# Designing a Minibinder Against a YbhB/YbcL Family Protein from *Croceicoccus ponticola*

The target is a YbhB/YbcL family Raf kinase inhibitor-like protein. Its sequence, which may be one domain of the full protein, is: MLISLPDLPPDGMIPRKFTCDGDDFSPALAWTDPPAGTQSFVVIVDDPDAPGRTFAHWAAFDIGASVRRLGEGAGNATAAGFSQANNDFGTVGYRGPCPPRGHGAHTYRFRLLALDVAKLPAGRSPTVAQVERNATRHELASAMVTARYRRD

The binder is an 81-residue minibinder, and the starting design reads: DVTPQQILNFIRYFAKEHPGIPQFKELADRQANAKTEREAYDIFEEAFRVAIKHGAADHPEVRGQLESMYRDVREQKAALN

Folding the sequences together gives this model.
């Protein structure tokens, strides 16, 4: 199983459009070759370079088994056909990279989990951490792509 | 879960970014010597109040991380009972 960011330039830097320095839209995501038995997907975006602990930017879950991509801005829409978690900014859905100026580049993880359940039992109003914890119990496969962002 | 080491790292971040607020260095030193998880959580809650009082977490990502960790620390403290 492979995941990609179709709009990621060759230098691996996240375009400003997808960050706090632009429109803060979620980037398009695409994936291939999920394992047999996949009933749903989870997408998780986080920043392990944040100063305290891994900072969660987005989780989308209950993504249908036939889905192979999310379009640009999928994390900003409320009628997206999938569920979304509370990010570490305290909002539901995607908020993009916003590292402190002058602290160098942060590496962001865009992770895909293929699950053996159609609906994740995450409870009401889950955090990204709660979604991830529940998703790993149902994981058939995972894939990751990384991208970097810095602010001068 | 929020760990005592993650708390220490974040308080040290505040001490480095705000050398004019001596409480952050003092709290980092206390956190480095904390003997229990409850003590570590209490020190973080104090660091949270210091950061809010001095406007040290005005950056949205820093504020979000501070508030997210504070919420989890409160839940983890409650679970120690």
């Amino acid at each position: 199983m492979l995941i990609s960011l179709p709009d990621l330039p060759p230098d691996g830097m996240i375009p400003r459009k997808f960050t706090c320095d632009g429109d803060d839209f979620s980037p398009a995501l695409a994936w291939t070759d999920p394992p047999a038995g996949t009933q749903s997907f989870v997408v998780i975006v986080d920043d392990p370079d944040a100063p305290g602990r891994t900072f969660a930017h987005w989780a989308a879950f209950d993504i249908g088994a036939s889905v192979r991509r999310l379009g640009e801005g999928a994390g900003n829409a409320t009628a997206a056909g999938f569920s979304q978690a509370n990010n570490d900014f305290g909002t539901v859905g995607y908020r993009g990279p916003c590292p402190p100026r002058g602290h160098g580049a942060h590496t962001y993880r865009f992770r895909l989990l293929a699950l053996d359940v159609a609906k994740l039992p995450a409870g009401r109003s889950p955090t990204v951490a709660q979604v991830e914890r529940n998703a790993t119990r149902h994981e058939l496969a995972s894939a990751m792509v990384t991208a970097r962002y810095r602010r001068d | 879960d929020v760990t005592p080491q993650q708390i220490l790292n974040f308080i040290r971040y505040f001490a480095k970014e705000h050398p004019g607020i001596p409480q952050f260095k003092e709290l980092a030193d206390r956190q480095a010597n904390a003997k229990t998880e409850r003590e570590a959580y209490d020190i973080f809650e104090e660091a949270f109040r210091v950061a809010i009082k001095h406007g040290a977490a005005d950056h949205p990502e820093v504020r979000g991380q501070l508030e997210s960790m504070y919420r989890d620390v409160r839940e983890q403290k409650a679970a120690l009972n």

Structures and binding outcomes alike were computed, so nothing here is a laboratory finding.

## The site and the starting interface

The binder sits on a surface made mostly of target loops: Ala50 to Thr54, Asp88 and Phe89, Arg95, Cys98 to Pro100, His103 and Arg151. Phe55 and His106 add strand residues. The surface is mixed, with greasy patches around Pro51, Phe55, Phe89 and Pro100, and positive charge at Arg53.

Two binder helices do most of the work. On helix 1, Gln6, Phe10 and Tyr13 lay against target residues 51 to 53, while Glu17 hydrogen-bonded to target His103. On helix 4, Glu61, Gln65, Ser68, Met69 and Asp72 ran from the Phe55 and Cys98 region to Arg53. Binder His59, in the loop just before helix 4, reached Cys98, Pro100 and Arg151.

## Tryptophan in place of Asp72

Introduced into the running best, here the starting design, tryptophan in place of Asp72 was predicted to produce a large loss in binding. Asp72, on helix 4, had formed a salt bridge with target Arg53. The model could not place the tryptophan reliably. The likely problem is that an uncharged ring cannot replace an acid facing an arginine. Asp72 stayed.

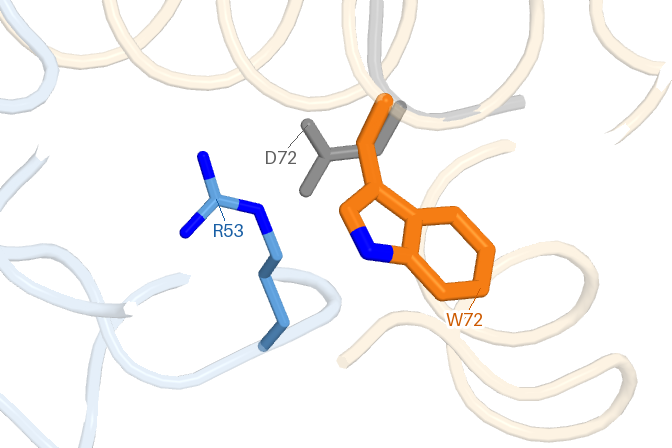
Close-up of tryptophan in place of Asp72, with the old side chain in gray, the new one in orange and target Arg53 in blue. Only one of the repeated predictions is pictured each time, with dashes for its possible hydrogen bonds; the text goes by what most predictions agree on, which may be fewer bonds.

## Tryptophan in place of His59

The interaction made by the variant with tryptophan in place of His59 was predicted to lose strength against the running best. The histidine had hydrogen-bonded to the backbone of target Cys98 and to Arg151, and had touched Cys98 and Pro100. No dependable position emerged for the tryptophan, whose bulk may have been hard to fit in this loop. His59 was kept.

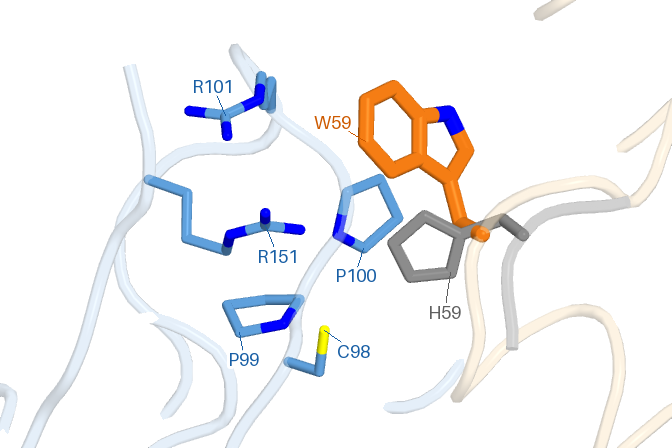
Close-up of tryptophan in place of His59, near target Cys98, Pro99, Pro100, Arg101 and Arg151.

## Serine in place of Asp72

The binder bearing serine in place of Asp72 was expected to engage the target less tightly than the running best did. This swap tested a small polar side chain where the acid had paired with target Arg53. The serine's placement was uncertain too, but it carries no charge, so it could not have restored the salt bridge. That absence probably accounts for the loss, and Asp72 remained.

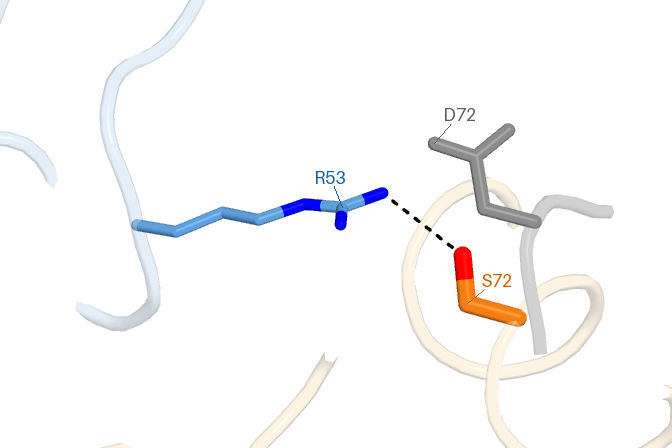
Close-up of serine in place of Asp72, with target Arg53.

## Asparagine in place of His59

Introduced into the running best, asparagine in place of His59 produced a predicted gain in binding, and it was carried forward. Asn59 kept the hydrogen bond to the backbone of target Cys98 but gave up the histidine's contacts with Pro100 and Arg151. Nearby, binder Tyr13 gained contact with Pro100, and binder Pro60 with Cys98. A smaller polar side chain may simply have left its neighbors more room.

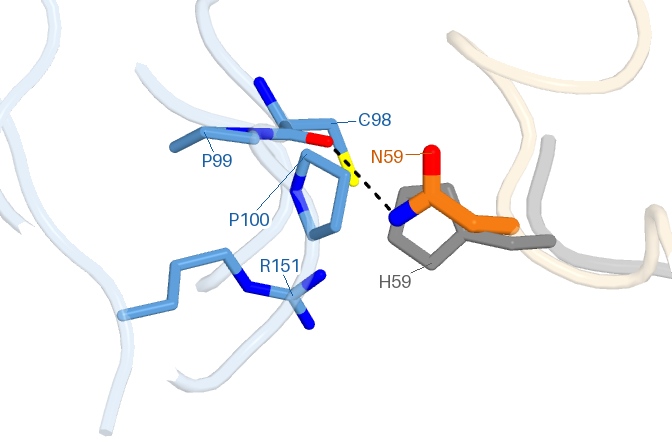
Close-up of asparagine in place of His59, with target Cys98, Pro99, Pro100 and Arg151.

## Tyrosine in place of Glu61

The interaction made by the variant with tyrosine in place of Glu61 was predicted to lose much of its strength against the running best. Glu61, early in helix 4, lay among target Phe55, His57, Phe89 and Cys98, but close to the like-charged Asp47. The tyrosine kept those neighbors, added Ala50 and Pro100, and hydrogen-bonded to Asp47.

Elsewhere, though, Asn59 lost its hydrogen bond to Cys98, Gln6 lost Gly52, and Tyr13 lost His103. The ring's bulk may have disturbed the surrounding fit. Glu61 stayed.

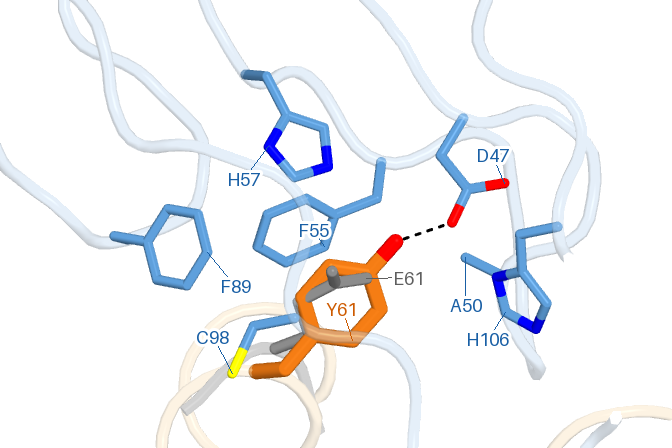
Close-up of tyrosine in place of Glu61, with target Asp47, Ala50, Phe55, His57, Phe89, Cys98 and His106.

## Glutamate in place of Ser68

The binder bearing glutamate in place of Ser68 was predicted to engage the target far less tightly than the running best did. Ser68, midway along helix 4, hydrogen-bonded to target Arg53. An acid might seem welcome beside an arginine, yet the model gave the glutamate no trustworthy position. Target Asp88 is also nearby, and repulsion between the two acids is a possible cause. Ser68 was retained.

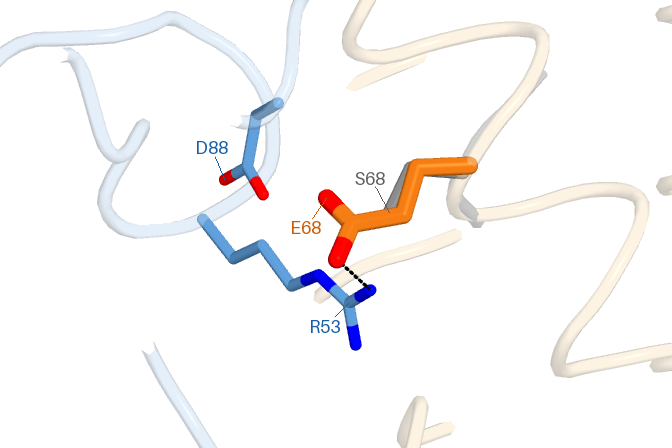
Close-up of glutamate in place of Ser68, with target Arg53 and Asp88.

## Methionine in place of Gln65

Introduced into the running best, methionine in place of Gln65 produced a predicted gain in binding and was carried forward. Gln65, at the center of the helix 4 face, had hydrogen-bonded to the backbone of target Gly52 and Arg53 while touching Gly52 and Phe55. Met65 gave up those hydrogen bonds and lay against Arg53 and Phe55. An apolar side chain probably suits the aromatic Phe55 better.

Two hydrogen bonds also appeared elsewhere: from the backbone of binder Asp1 to Arg53, and from Glu61 to His57.

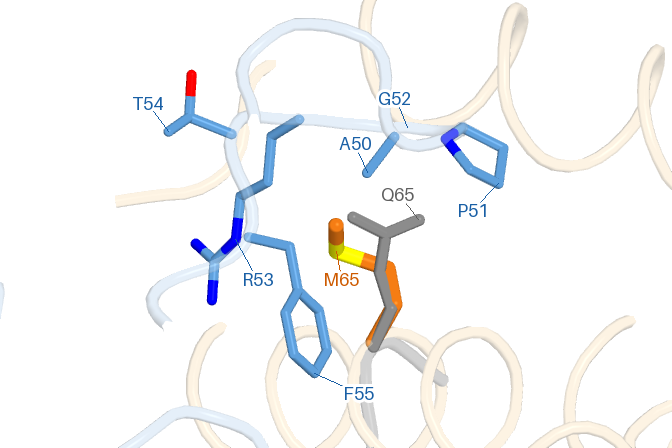
Close-up of methionine in place of Gln65, with target Ala50, Pro51, Gly52, Arg53, Thr54 and Phe55.

## Threonine in place of Phe10, with aspartate in place of Pro60

The interaction made by the variant with both swaps, threonine for Phe10 and aspartate for Pro60, was predicted to lose much of its strength against the running best. Phe10 had covered target Pro51 and Gly52; the threonine made only slight contact there. Asp60 gained a salt bridge with target Arg95 but lost Cys98.

The smaller, more polar threonine offers less apolar surface to Pro51, which may have contributed, but the pair cannot be separated. Neither swap was kept.

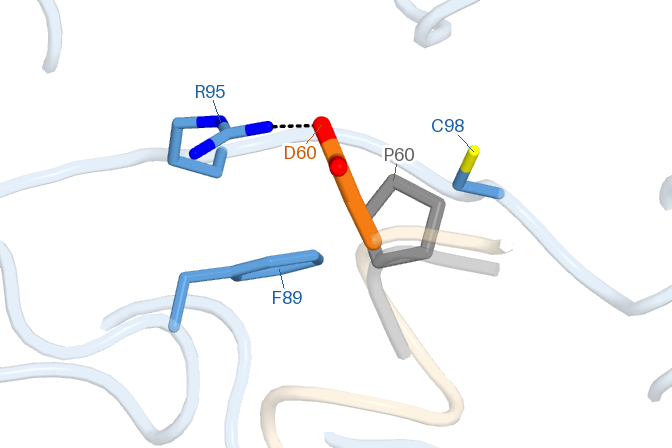
Close-up of aspartate in place of Pro60, with target Phe89, Arg95 and Cys98.

## Tyrosine in place of Met69

The binder bearing tyrosine in place of Met69 was predicted to engage the target less tightly than the running best did. Met69, on helix 4, rested against target Arg53. The tyrosine held that contact, touched Gly52 and hydrogen-bonded to its backbone, while binder Gln6 lost both Gly52 and Arg53. Crowding by the larger ring is possible, but the contacts do not settle the matter. Met69 stayed.

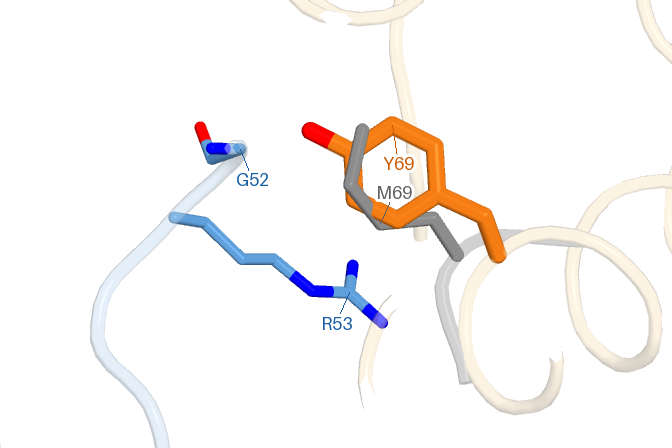
Close-up of tyrosine in place of Met69, with target Gly52 and Arg53.

## Glycine in place of Phe10, with histidine in place of Glu61

Introduced into the running best together, glycine in place of Phe10 and histidine in place of Glu61 produced a large predicted loss in binding. Neither new residue could be positioned with confidence. Glycine has no side chain with which to cover target Pro51, a plausible part of the loss, but the histidine's share is unknown. Phe10 and Glu61 both remained.

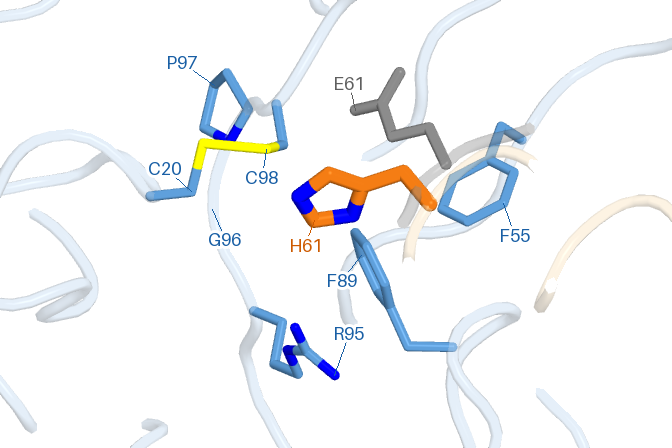
Close-up of histidine in place of Glu61, laid onto the earlier design's pose, with target Cys20, Phe55, Phe89, Arg95, Gly96, Pro97 and Cys98.

## Tyrosine in place of Met65

The interaction made by the variant with tyrosine in place of Met65 was predicted to lose much of its strength against the running best. Met65 had been touching target Arg53 and Phe55, and the tyrosine found no reliable place there. Aromatic character alone was evidently not enough beside Phe55; the ring may have been too bulky for the space. Met65 was kept.

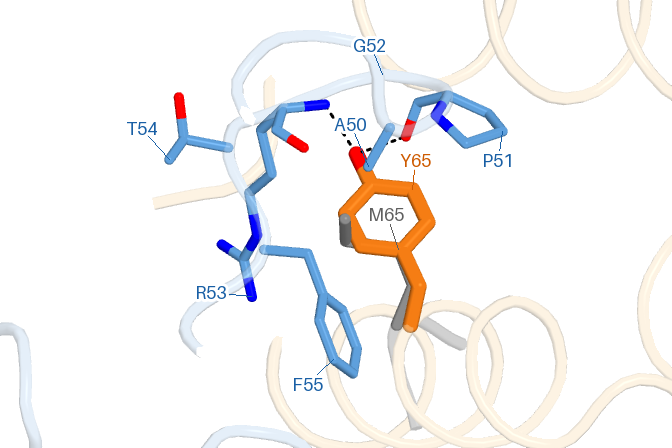
Close-up of tyrosine in place of Met65, with target Ala50, Pro51, Gly52, Arg53, Thr54 and Phe55.

## Valine in place of Ile21

The binder bearing valine in place of Ile21 was predicted to engage the target about as tightly as the running best did. Residue 21 lies in a loop and had no steady target contact before or after the swap. Binder Gln6 lost its contact with Gly52, without a noticeable penalty. A small trim between similar apolar side chains away from the interface would be expected to matter little. Ile21 stayed.

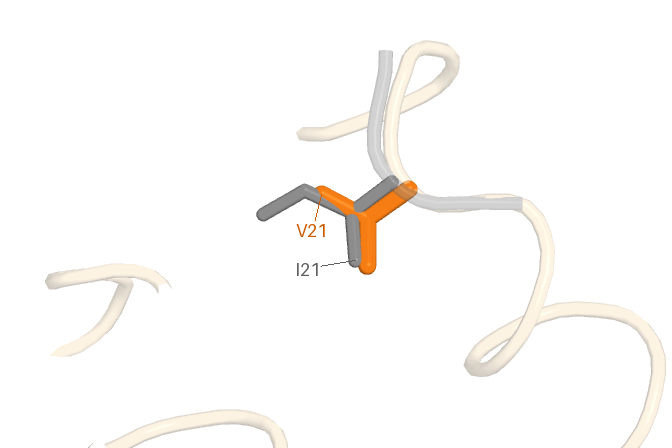
Close-up of valine in place of Ile21, with no target residue close enough to be drawn.

## Glutamate in place of Gln6

Introduced into the running best, glutamate in place of Gln6 produced no net change in predicted binding. Gln6, near the start of helix 1, touched target Gly52 and Arg53; the glutamate kept only Arg53. Its negative charge suits an arginine, which may have offset the lost contact, although no salt bridge was seen. Gln6 was retained.

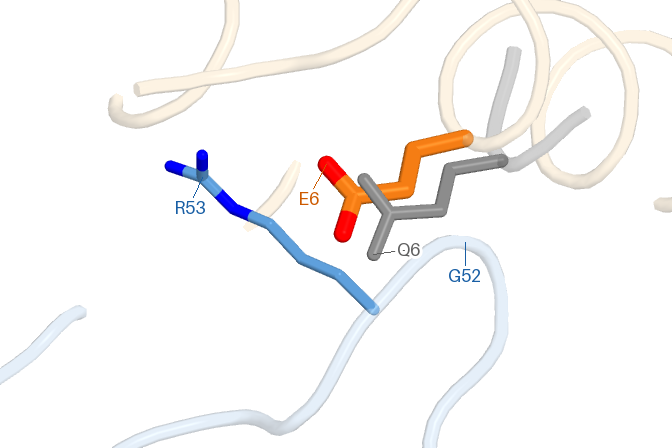
Close-up of glutamate in place of Gln6, with target Gly52 and Arg53.

## Leucine in place of Phe10

The interaction made by the variant with leucine in place of Phe10 was predicted to keep roughly the strength of the running best. Leu10 still covered target Pro51 but no longer touched Gly52. The hydrogen bonds from the Asp1 backbone to Arg53 and from Glu61 to His57 also disappeared. Leucine is still apolar, which probably preserved what mattered at Pro51. The running best kept Phe10.

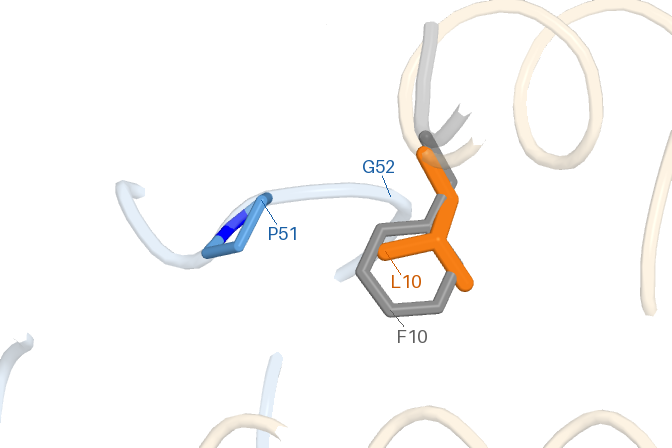
Close-up of leucine in place of Phe10, with target Pro51 and Gly52.

## Leucine in place of Phe10, with methionine in place of Glu61

The binder bearing both swaps, leucine for Phe10 and methionine for Glu61, was predicted to engage the target more tightly than the running best did, and both were carried forward. Met61 touched target Ala50, Pro51, Phe55, Phe89, Cys98 and Pro100, while Leu10 stayed on Pro51.

Since leucine alone had made no net difference, the gain points to the methionine, at least alongside Leu10. It is apolar like its surroundings and removes the negative charge near Asp47.

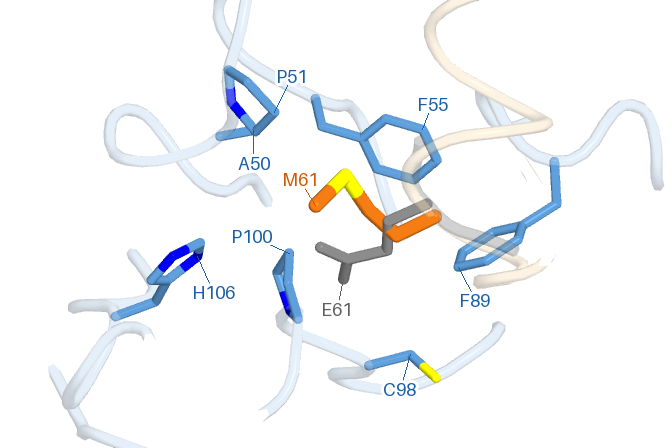
Close-up of methionine in place of Glu61, with target Ala50, Pro51, Phe55, Phe89, Cys98, Pro100 and His106.

## Arginine in place of Met61, with valine in place of Met69

Introduced into the running best together, arginine in place of Met61 and valine in place of Met69 produced a large predicted loss in binding. Neither could be placed dependably. A charged arginine is a poor match for the greasy surroundings Met61 had occupied, and that may be the larger problem, but the valine was never tested alone. Both methionines stayed.

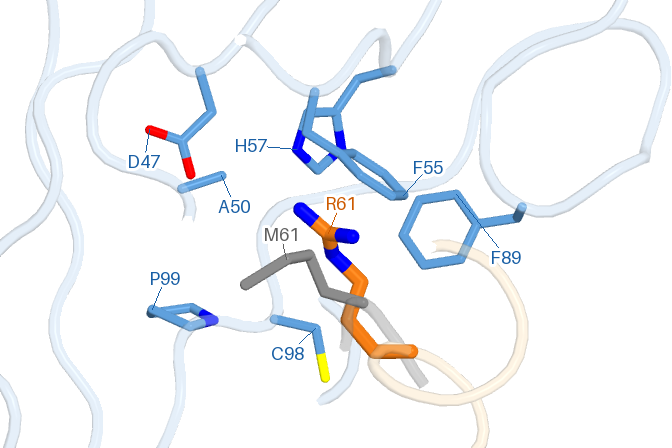
Close-up of arginine in place of Met61, laid onto the earlier design's pose, with target Asp47, Ala50, Phe55, His57, Phe89, Cys98 and Pro99.

## Asparagine in place of Asp1, with arginine in place of Asn9

The interaction made by the variant with asparagine for Asp1 and arginine for Asn9 was predicted to keep about the strength of the running best. Residue 1 made only marginal contact with target Arg53 either way. Arg9, on helix 1, gained a hydrogen bond to the backbone of Gly52, where Asn9 had scarcely made contact. Why that brought no benefit is not clear from the contacts. Neither swap was adopted.

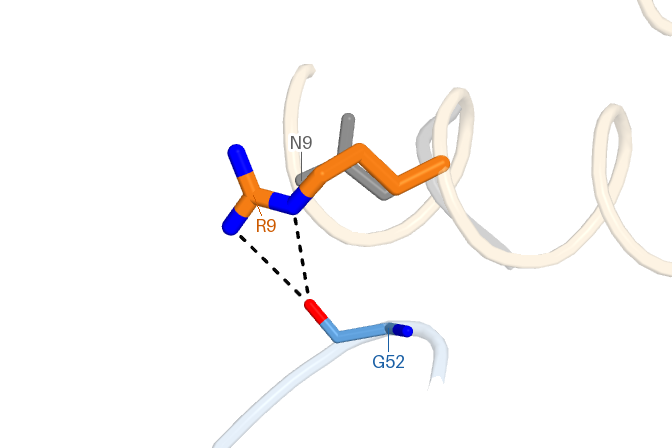
Close-up of arginine in place of Asn9, with target Gly52.

## The best design

The best design carries Leu10, Asn59, Met61 and Met65, and was predicted to bind far better than the start. Its sequence is: DVTPQQILNLIRYFAKEHPGIPQFKELADRQANAKTEREAYDIFEEAFRVAIKHGAADNPMVRGMLESMYRDVREQKAALN

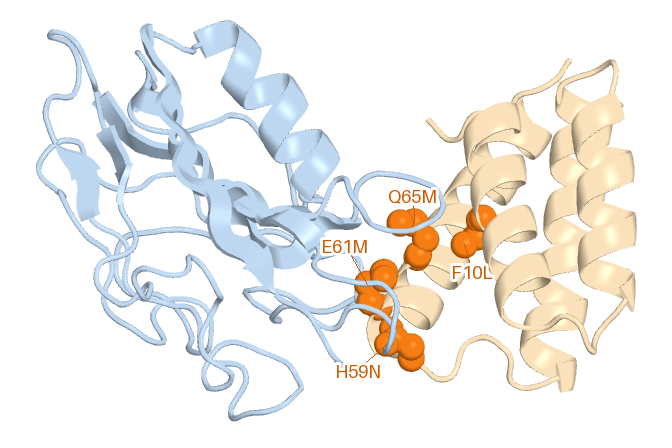
The whole final complex, with the target in pale blue, the binder in pale orange and the side chains that differ from the start as orange spheres.

## What this target wants from a binder

The predictions favor an apolar center flanked by a few well-placed polar contacts. Positions 61 and 65 on helix 4 carry that center, facing target Phe55, with residue 61 also reaching Phe89, Cys98 and Pro100. Methionine was the best side chain tried at both. Tyrosine brought large predicted losses at each, so extra contacts or an aromatic ring should not be assumed to help. Histidine and arginine at 61 appeared only in failed pairs, which leaves their own effects uncertain.

Position 10 needs an apolar side chain over target Pro51. Leucine and phenylalanine were nearly interchangeable, while threonine and glycine featured only in pairs that fared badly.

Around target Arg53, the predictions favor keeping Asp72 for its salt bridge, since both uncharged replacements lost ground. They also favor Ser68 over glutamate: one more acid is not automatically better. Met69 outperformed tyrosine, and valine there remains unresolved.

At position 59, a compact polar residue that can hydrogen-bond to the backbone of Cys98 looks best: asparagine was favored over histidine, and histidine over tryptophan. Positions 6 and 21 tolerated the conservative swaps tried, so they offer freedom but little expected gain.